Q: What surface of the target does the binder cover?

A: The site in question is a helix and neighbouring strands of a C-type lectin domain-containing protein from Calyptratae flies. Every structure and binding verdict here comes from computation, not experiment.

Q: The target's sequence is: MTLVAVDTLEKNAALIKILKTQFDDKHFNIWIGGNDLGNNGFFIWYSTGKRFEFTNWSKGNPDHYTELEHCVHYFDRTDFEWNDANCMQKMGFICEENRFLKEMRKNLAVKKNFIDQLFLL

The starting nanobody, numbered sequentially along its chain, is: QVQLQESGGGLVQAGGSLRLSCAASGSILRDLYMGWYRQAPGKEREQVAGITSRGRTNYADSVKGRFTISRDNDTVYLQMNSLKPEDTAVYYCAALYSSPENPFILFLYWGQGTQVTVSS

Predicted starting complex, target first:
Amino acid sequence: MTLVAVDTLEKNAALIKILKTQFDDKHFNIWIGGNDLGNNGFFIWYSTGKRFEFTNWSKGNPDHYTELEHCVHYFDRTDFEWNDANCMQKMGFICEENRFLKEMRKNLAVKKNFIDQLFLL
Amino acid sequence: QVQLQESGGGLVQAGGSLRLSCAASGSILRDLYMGWYRQAPGKEREQVAGITSRGRTNYADSVKGRFTISRDNDTVYLQMNSLKPEDTAVYYCAALYSSPENPFILFLYWGQGTQVTVSS
């Protein structure tokens, strides 16, 4: 499990619908998997290592001059727009299974099962 | 760790029916929500139907009256009637859980998807 990567318009829309359905449109701060810890102002998704292409920043964010704000969250004062904040702040967070690792594990399990069947024959 | 397994997808003629199933296994987390989402090529993933742990349901306008979501313990079902070619998509099961000790720690699981193809 890693913090969710909100890397497409489609995934962002799906996540917002899930959260709104569960919490009756209430907003609260939720960590997502984006950060610029490796290079200030250069945001990546932790789970994939890919640079942000799709973004949903709230007005005035990210602040490129803040050395202390490196982590990305859904901002409770907005309708699921993004803010950068100090990674040590306590808030909720949402995790997902790493999609690439899940695909790799599935493929390896299929290969192992096929090989095991061959040796039994 | 939670695993979601979809089944029931396939090829069906327009006007036909399918029943999708999604079985959740291995969870010690607090169940909050299970739902179905779909994505056709070149389109955004959209909610189809959802059901909360207390049984409250919701549906996309495009499927109201044709699709019914229900659940039995850790399995969620989607009954799809009067299927149309526009219902053709990969259907994904989704489940949202929370930590029993902290309701603001959320875990989202997606299934691998099951193909539904409706021929005209």

Is changing the binder's leucine 108 to glycine, in CDR3, good or bad for binding?

A: Bad, by prediction. Neither version settles into a reliable pose, so contacts cannot say why.

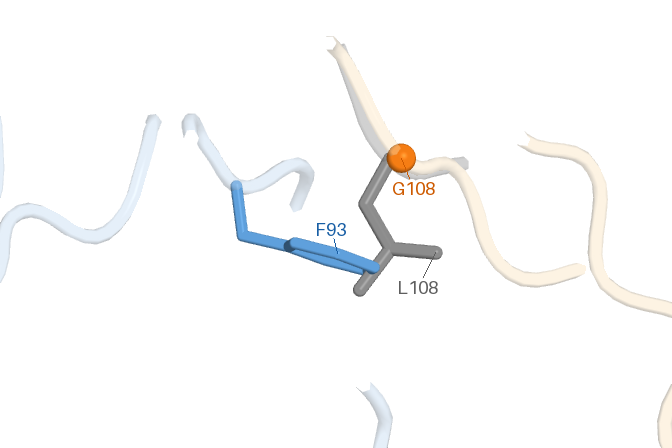
Leucine 108 to glycine near target Phe93, with the old binder laid onto the new pose (old side chain gray, new orange, target blue). Throughout, dashed lines are the polar contacts of just the one model drawn; the discussion ignores those that don't recur across predictions.

Q: Suppose we swap leucine 32 to asparagine in CDR1, with leucine 96 to tyrosine and phenylalanine 107 to leucine in CDR3. An upgrade?

A: No, a predicted downgrade. The binder's placement stays uncertain, and no single change can be blamed.

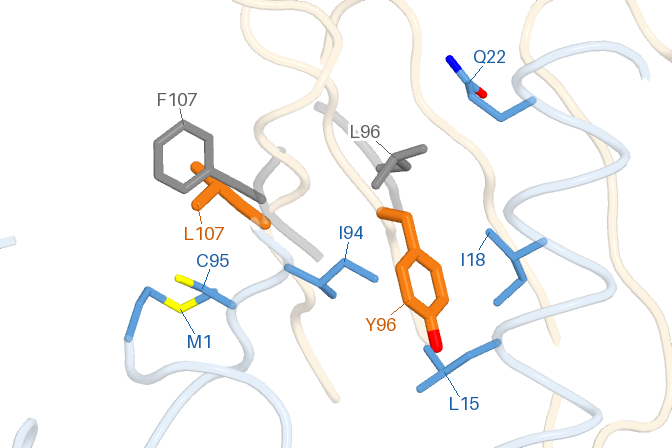
Leucine 96 to tyrosine and phenylalanine 107 to leucine, with target Met1, Ile18 and Cys95.

Q: What do leucine 32 to valine, phenylalanine 107 to leucine and leucine 108 to alanine do to complex formation?

A: It is predicted to be disfavoured. All three shrink nonpolar side chains, but there is still no dependable pose to interpret. The start remains the incumbent.

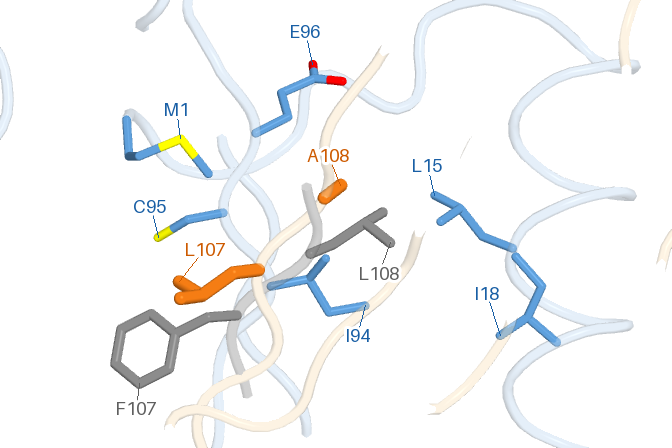
Leucine 108 to alanine and phenylalanine 107 to leucine, with target Met1, Leu15 and Ile94.

Q: Good or bad: proline 100 to leucine, in CDR3?

A: Very good, as modelled, and this becomes the incumbent. A defined pose emerges, yet Leu100 makes no lasting contact with the target. Proline restricts the backbone, so replacing it may let CDR3 adopt a shape that fits.

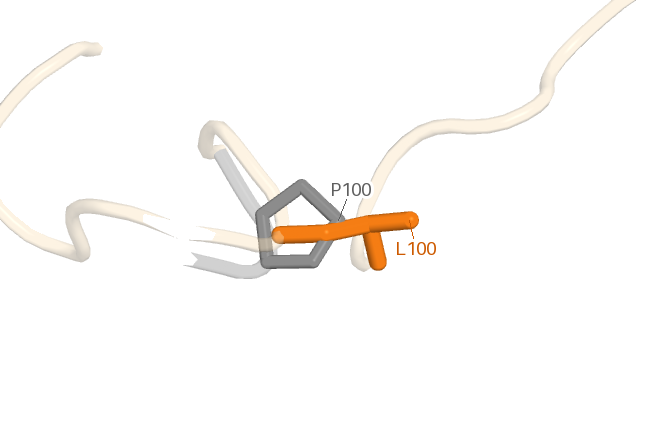
Proline 100 to leucine, with no target residue close enough to draw.

Q: Would tyrosine 33 to phenylalanine, arginine 56 to lysine and tyrosine 109 to histidine be an upgrade?

A: No, a large predicted downgrade. In the incumbent, Tyr33 of CDR1 rests on target Ile18 and Thr21, and Tyr109 of CDR3 on target Met1. Arg56, in CDR2, forms a salt bridge with target Asp24 and a hydrogen bond to Thr21's backbone. The changes look conservative, but together they leave no trustworthy pose.

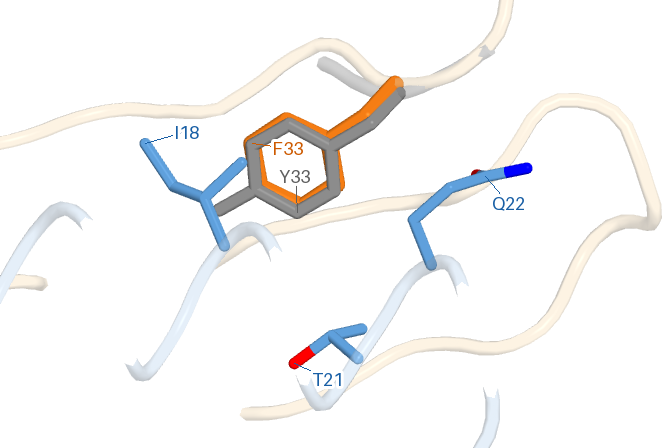
Tyrosine 33 to phenylalanine, with target Ile18, Thr21 and Gln22.

Q: What is expected from tyrosine 33 to phenylalanine, arginine 56 to histidine and leucine 106 to tyrosine?

A: Complex formation is predicted to be strongly disfavoured. Phe33 keeps the old packing. Tyr106, in CDR3, still touches target Phe23 and Ile94 and pairs its backbone with Phe93 and Cys95. The binder's His56, however, only grazes target Asp24. Losing arginine's reach and charge is a plausible cause, though this step does not isolate it.

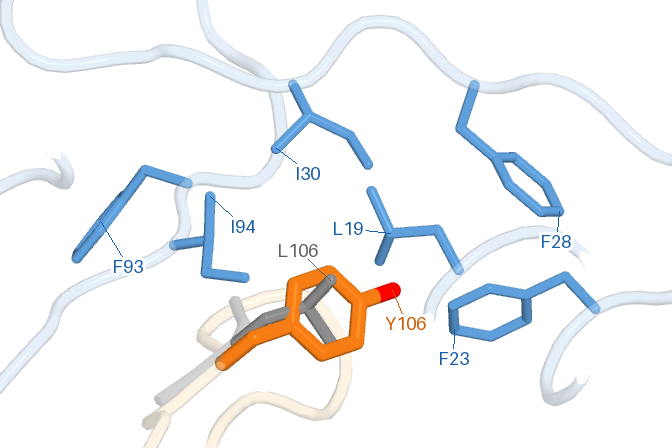
Leucine 106 to tyrosine, with target Phe23, Phe93 and Ile94.

Q: Good or bad: aspartate 31 to leucine and methionine 34 to alanine in CDR1, plus leucine 108 to tyrosine?

A: Good, by prediction, and all three enter the incumbent. Binder positions 31 and 34 make no stable target contact before or after. Tyr108 keeps leucine's backbone hydrogen bond to target Cys95 and adds packing against Leu15, Ile18 and Ile94, a nonpolar patch suited to a broad ring. That may explain the gain, but the changes came together.

Elsewhere, binder Tyr33 and Thr52 gain contact with target Gln22, and binder Gln47 hydrogen-bonds to Lys17. Binder Tyr37 leaves target Ala14 and Ile18, while binder Glu44 is no longer near the like-charged Glu10.

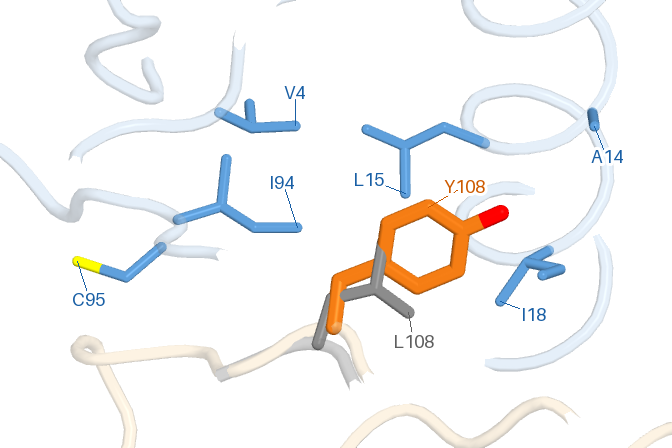
Leucine 108 to tyrosine, with target Leu15, Ile18, Ile94 and Cys95.

Q: Suppose we try leucine 32 to glutamate, leucine 106 to methionine and phenylalanine 107 to tyrosine. An upgrade?

A: No, a steep computed downgrade. Tyr107 stays against target Met1 and Cys95, and Met106 reaches more nonpolar target residues than leucine does. Glu32 gains a hydrogen bond to target Gln22 but loses leucine's contact with Phe23. Binder Tyr33, Thr52 and Ser53 also lose contacts with Gln22, and binder Glu44 again nears target Glu10. The disturbance around Gln22 may outweigh the extra packing.

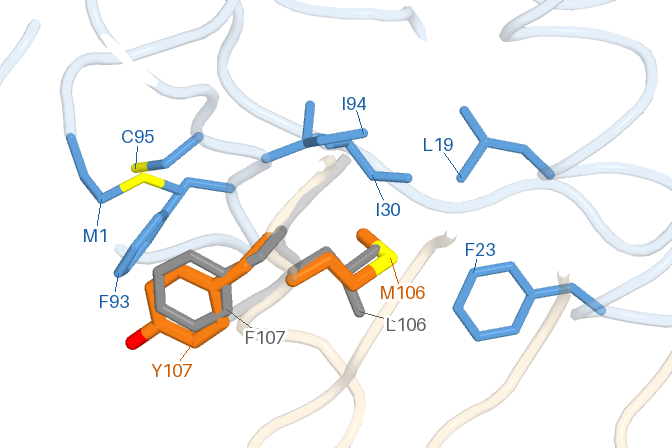
Leucine 106 to methionine and phenylalanine 107 to tyrosine, with target Met1, Leu19, Phe23 and Ile94.

Q: How would threonine 52 to serine, phenylalanine 104 to methionine and leucine 106 to aspartate affect complex formation?

A: It is predicted to be heavily disfavoured, with no clear pose left. In the incumbent, Thr52 of CDR2 lies against target Thr21 and Gln22, and Phe104 of CDR3 bonds backbone to backbone with target Phe93. Asp106 would put a charge beside target Ile94, probably a costly burial, though the other changes may contribute.

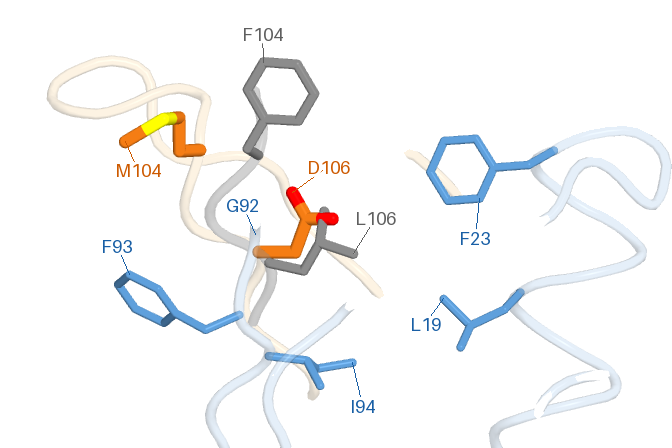
Leucine 106 to aspartate and phenylalanine 104 to methionine, laid onto the earlier pose, with target Phe23, Phe93 and Ile94.

Q: Good or bad: serine 53 to isoleucine, leucine 96 to arginine and phenylalanine 107 to leucine?

A: Very bad, as modelled, and the placement becomes uncertain. Ser53, in CDR2, hydrogen-bonds to target Gln22 through both backbone and side chain, and isoleucine lacks its hydroxyl. Arg96 brings charge where leucine meets target Ile18, and Leu107 removes the ring against target Met1. Any of these could matter.

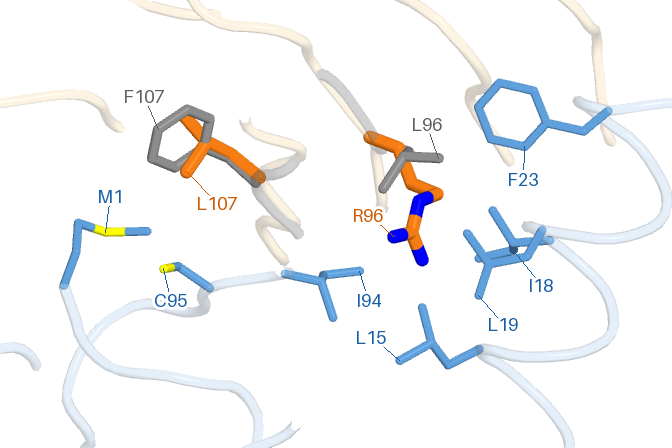
Leucine 96 to arginine and phenylalanine 107 to leucine, laid onto the earlier pose, with target Met1, Ile18 and Cys95.

Q: Would leucine 96 to methionine, leucine 106 to lysine and tyrosine 108 to proline be an upgrade?

A: No, a major predicted downgrade, without a credible pose. Met96 stays nonpolar, but Lys106 brings charge toward target Ile94. Pro108 lacks both the aromatic ring and a backbone NH, which could disrupt pairing with target Cys95.

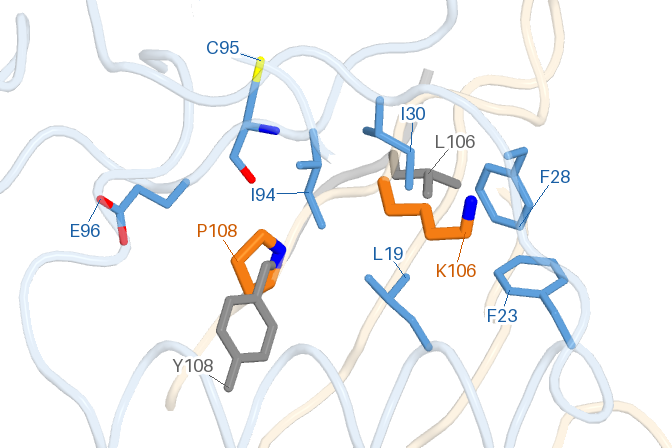
Leucine 106 to lysine and tyrosine 108 to proline, laid onto the earlier pose, with target Phe23, Ile94 and Cys95.

Q: What about phenylalanine 107 to tyrosine alone?

A: It is predicted to leave complex formation about the same, so the incumbent stays. Either ring lies against target Met1 and Cys95. This suggests the earlier loss with Tyr107 came mainly from the accompanying Glu32, Met106 or both.

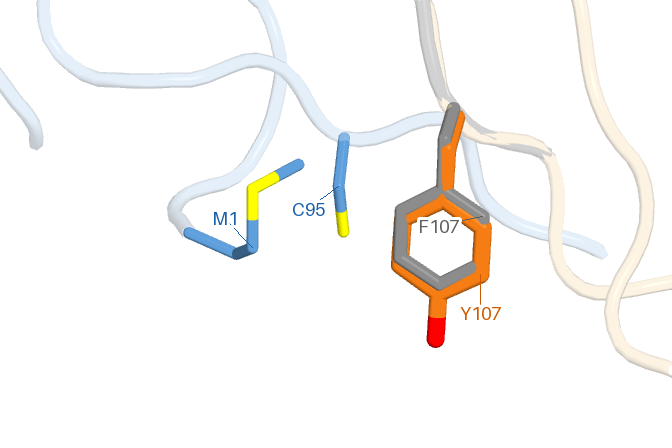
Phenylalanine 107 to tyrosine, with target Met1 and Cys95.

Q: Good or bad: arginine 56 to isoleucine?

A: Bad, by prediction. The salt bridge to target Asp24 and the hydrogen bond to Thr21 both vanish, and binder Leu106's new contact with target Phe23 does not compensate. Together with the lysine and histidine variants, this suggests arginine's long, charged, hydrogen-bonding side chain suits the spot.

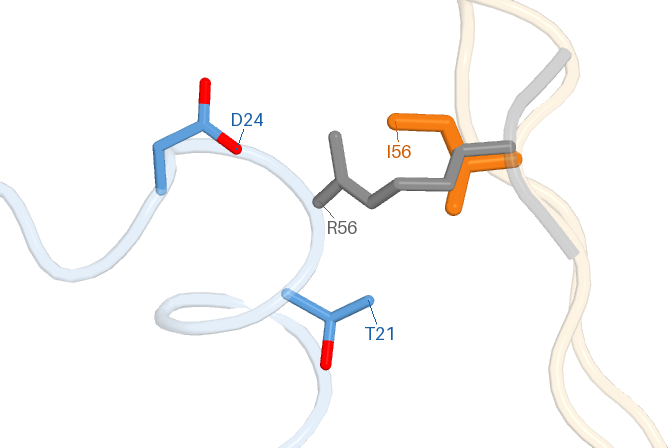
Arginine 56 to isoleucine, with target Thr21 and Asp24.

Q: Suppose we swap tyrosine 33 to valine. An upgrade?

A: No, a large computed downgrade, leaving no reliable pose. Tyrosine spans target Ile18, Thr21 and Gln22, and valine is probably too short to do so.

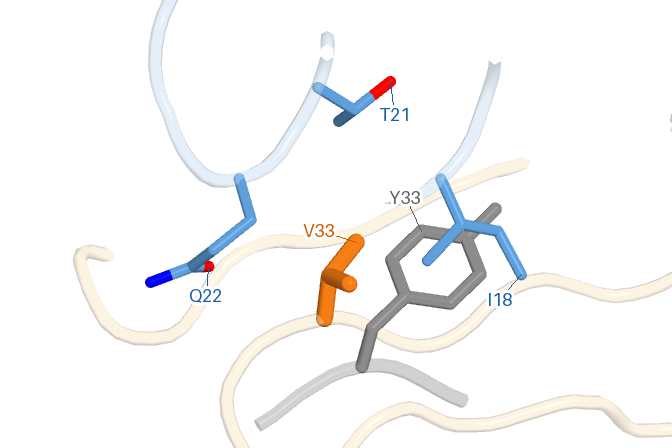
Tyrosine 33 to valine, with target Ile18, Thr21 and Gln22.

Q: And how does leucine 106 to histidine affect complex formation?

A: It is predicted to be disfavoured. His106 keeps the backbone pairing and the contact with target Ile94, even adding a hydrogen bond to Phe93's backbone. The contacts do not explain the loss, though a polar ring may fit these oily surroundings less well than leucine.

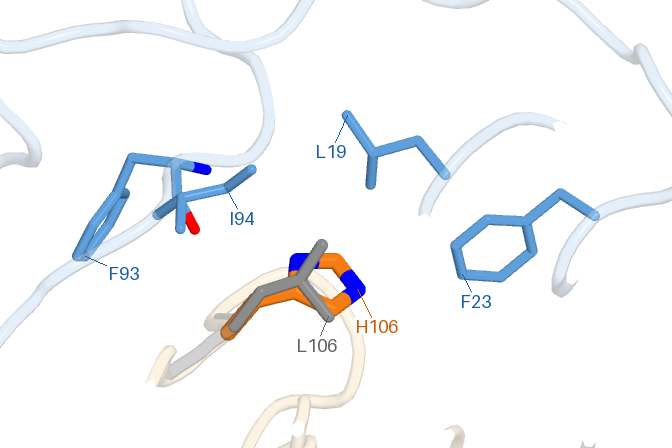
Leucine 106 to histidine, with target Leu19, Phe23, Phe93 and Ile94.

Q: Which design comes out best?

A: The one carrying proline 100 to leucine, aspartate 31 to leucine, methionine 34 to alanine and leucine 108 to tyrosine. It is predicted to bind far better than the start, with moderate confidence in its interface.

Its sequence is: QVQLQESGGGLVQAGGSLRLSCAASGSILRLLYAGWYRQAPGKEREQVAGITSRGRTNYADSVKGRFTISRDNDTVYLQMNSLKPEDTAVYYCAALYSSLENPFILFYYWGQGTQVTVSS

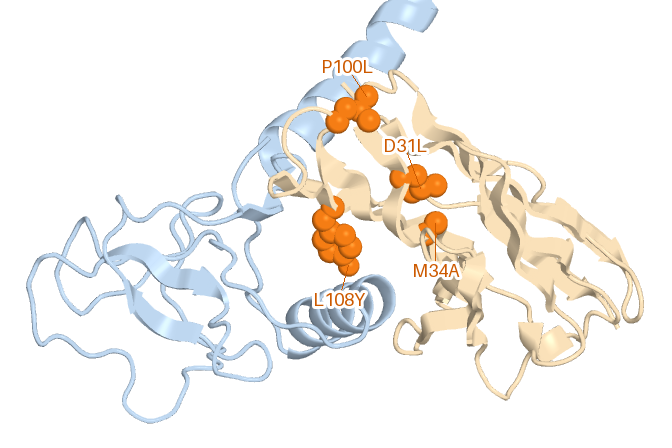
The whole final complex, target pale blue and binder pale orange, with side chains that differ from the start as orange spheres.

Q: So what does this target want from a binder?

A: The predictions favour a CDR3 that pairs its backbone with target Phe93 and Cys95 through binder positions 104, 106 and 108. They favour leucine at 106, either phenylalanine or tyrosine at 107 against target Met1, and leucine over proline at 100. Tyrosine at 108, bridging helix and strand, belongs to the best design, although it was never tried alone.

Along the target's helix, they favour a large ring at binder position 33 and arginine at 56 facing Asp24. The best design also keeps nonpolar Leu32 and Leu96, with Thr52 and Ser53 against target Gln22.

They argue against shrinking 33, replacing Arg56 or putting histidine at 106. Less certainly, since these came in groups, they discourage charge at 32, 96 or 106 and proline at 108.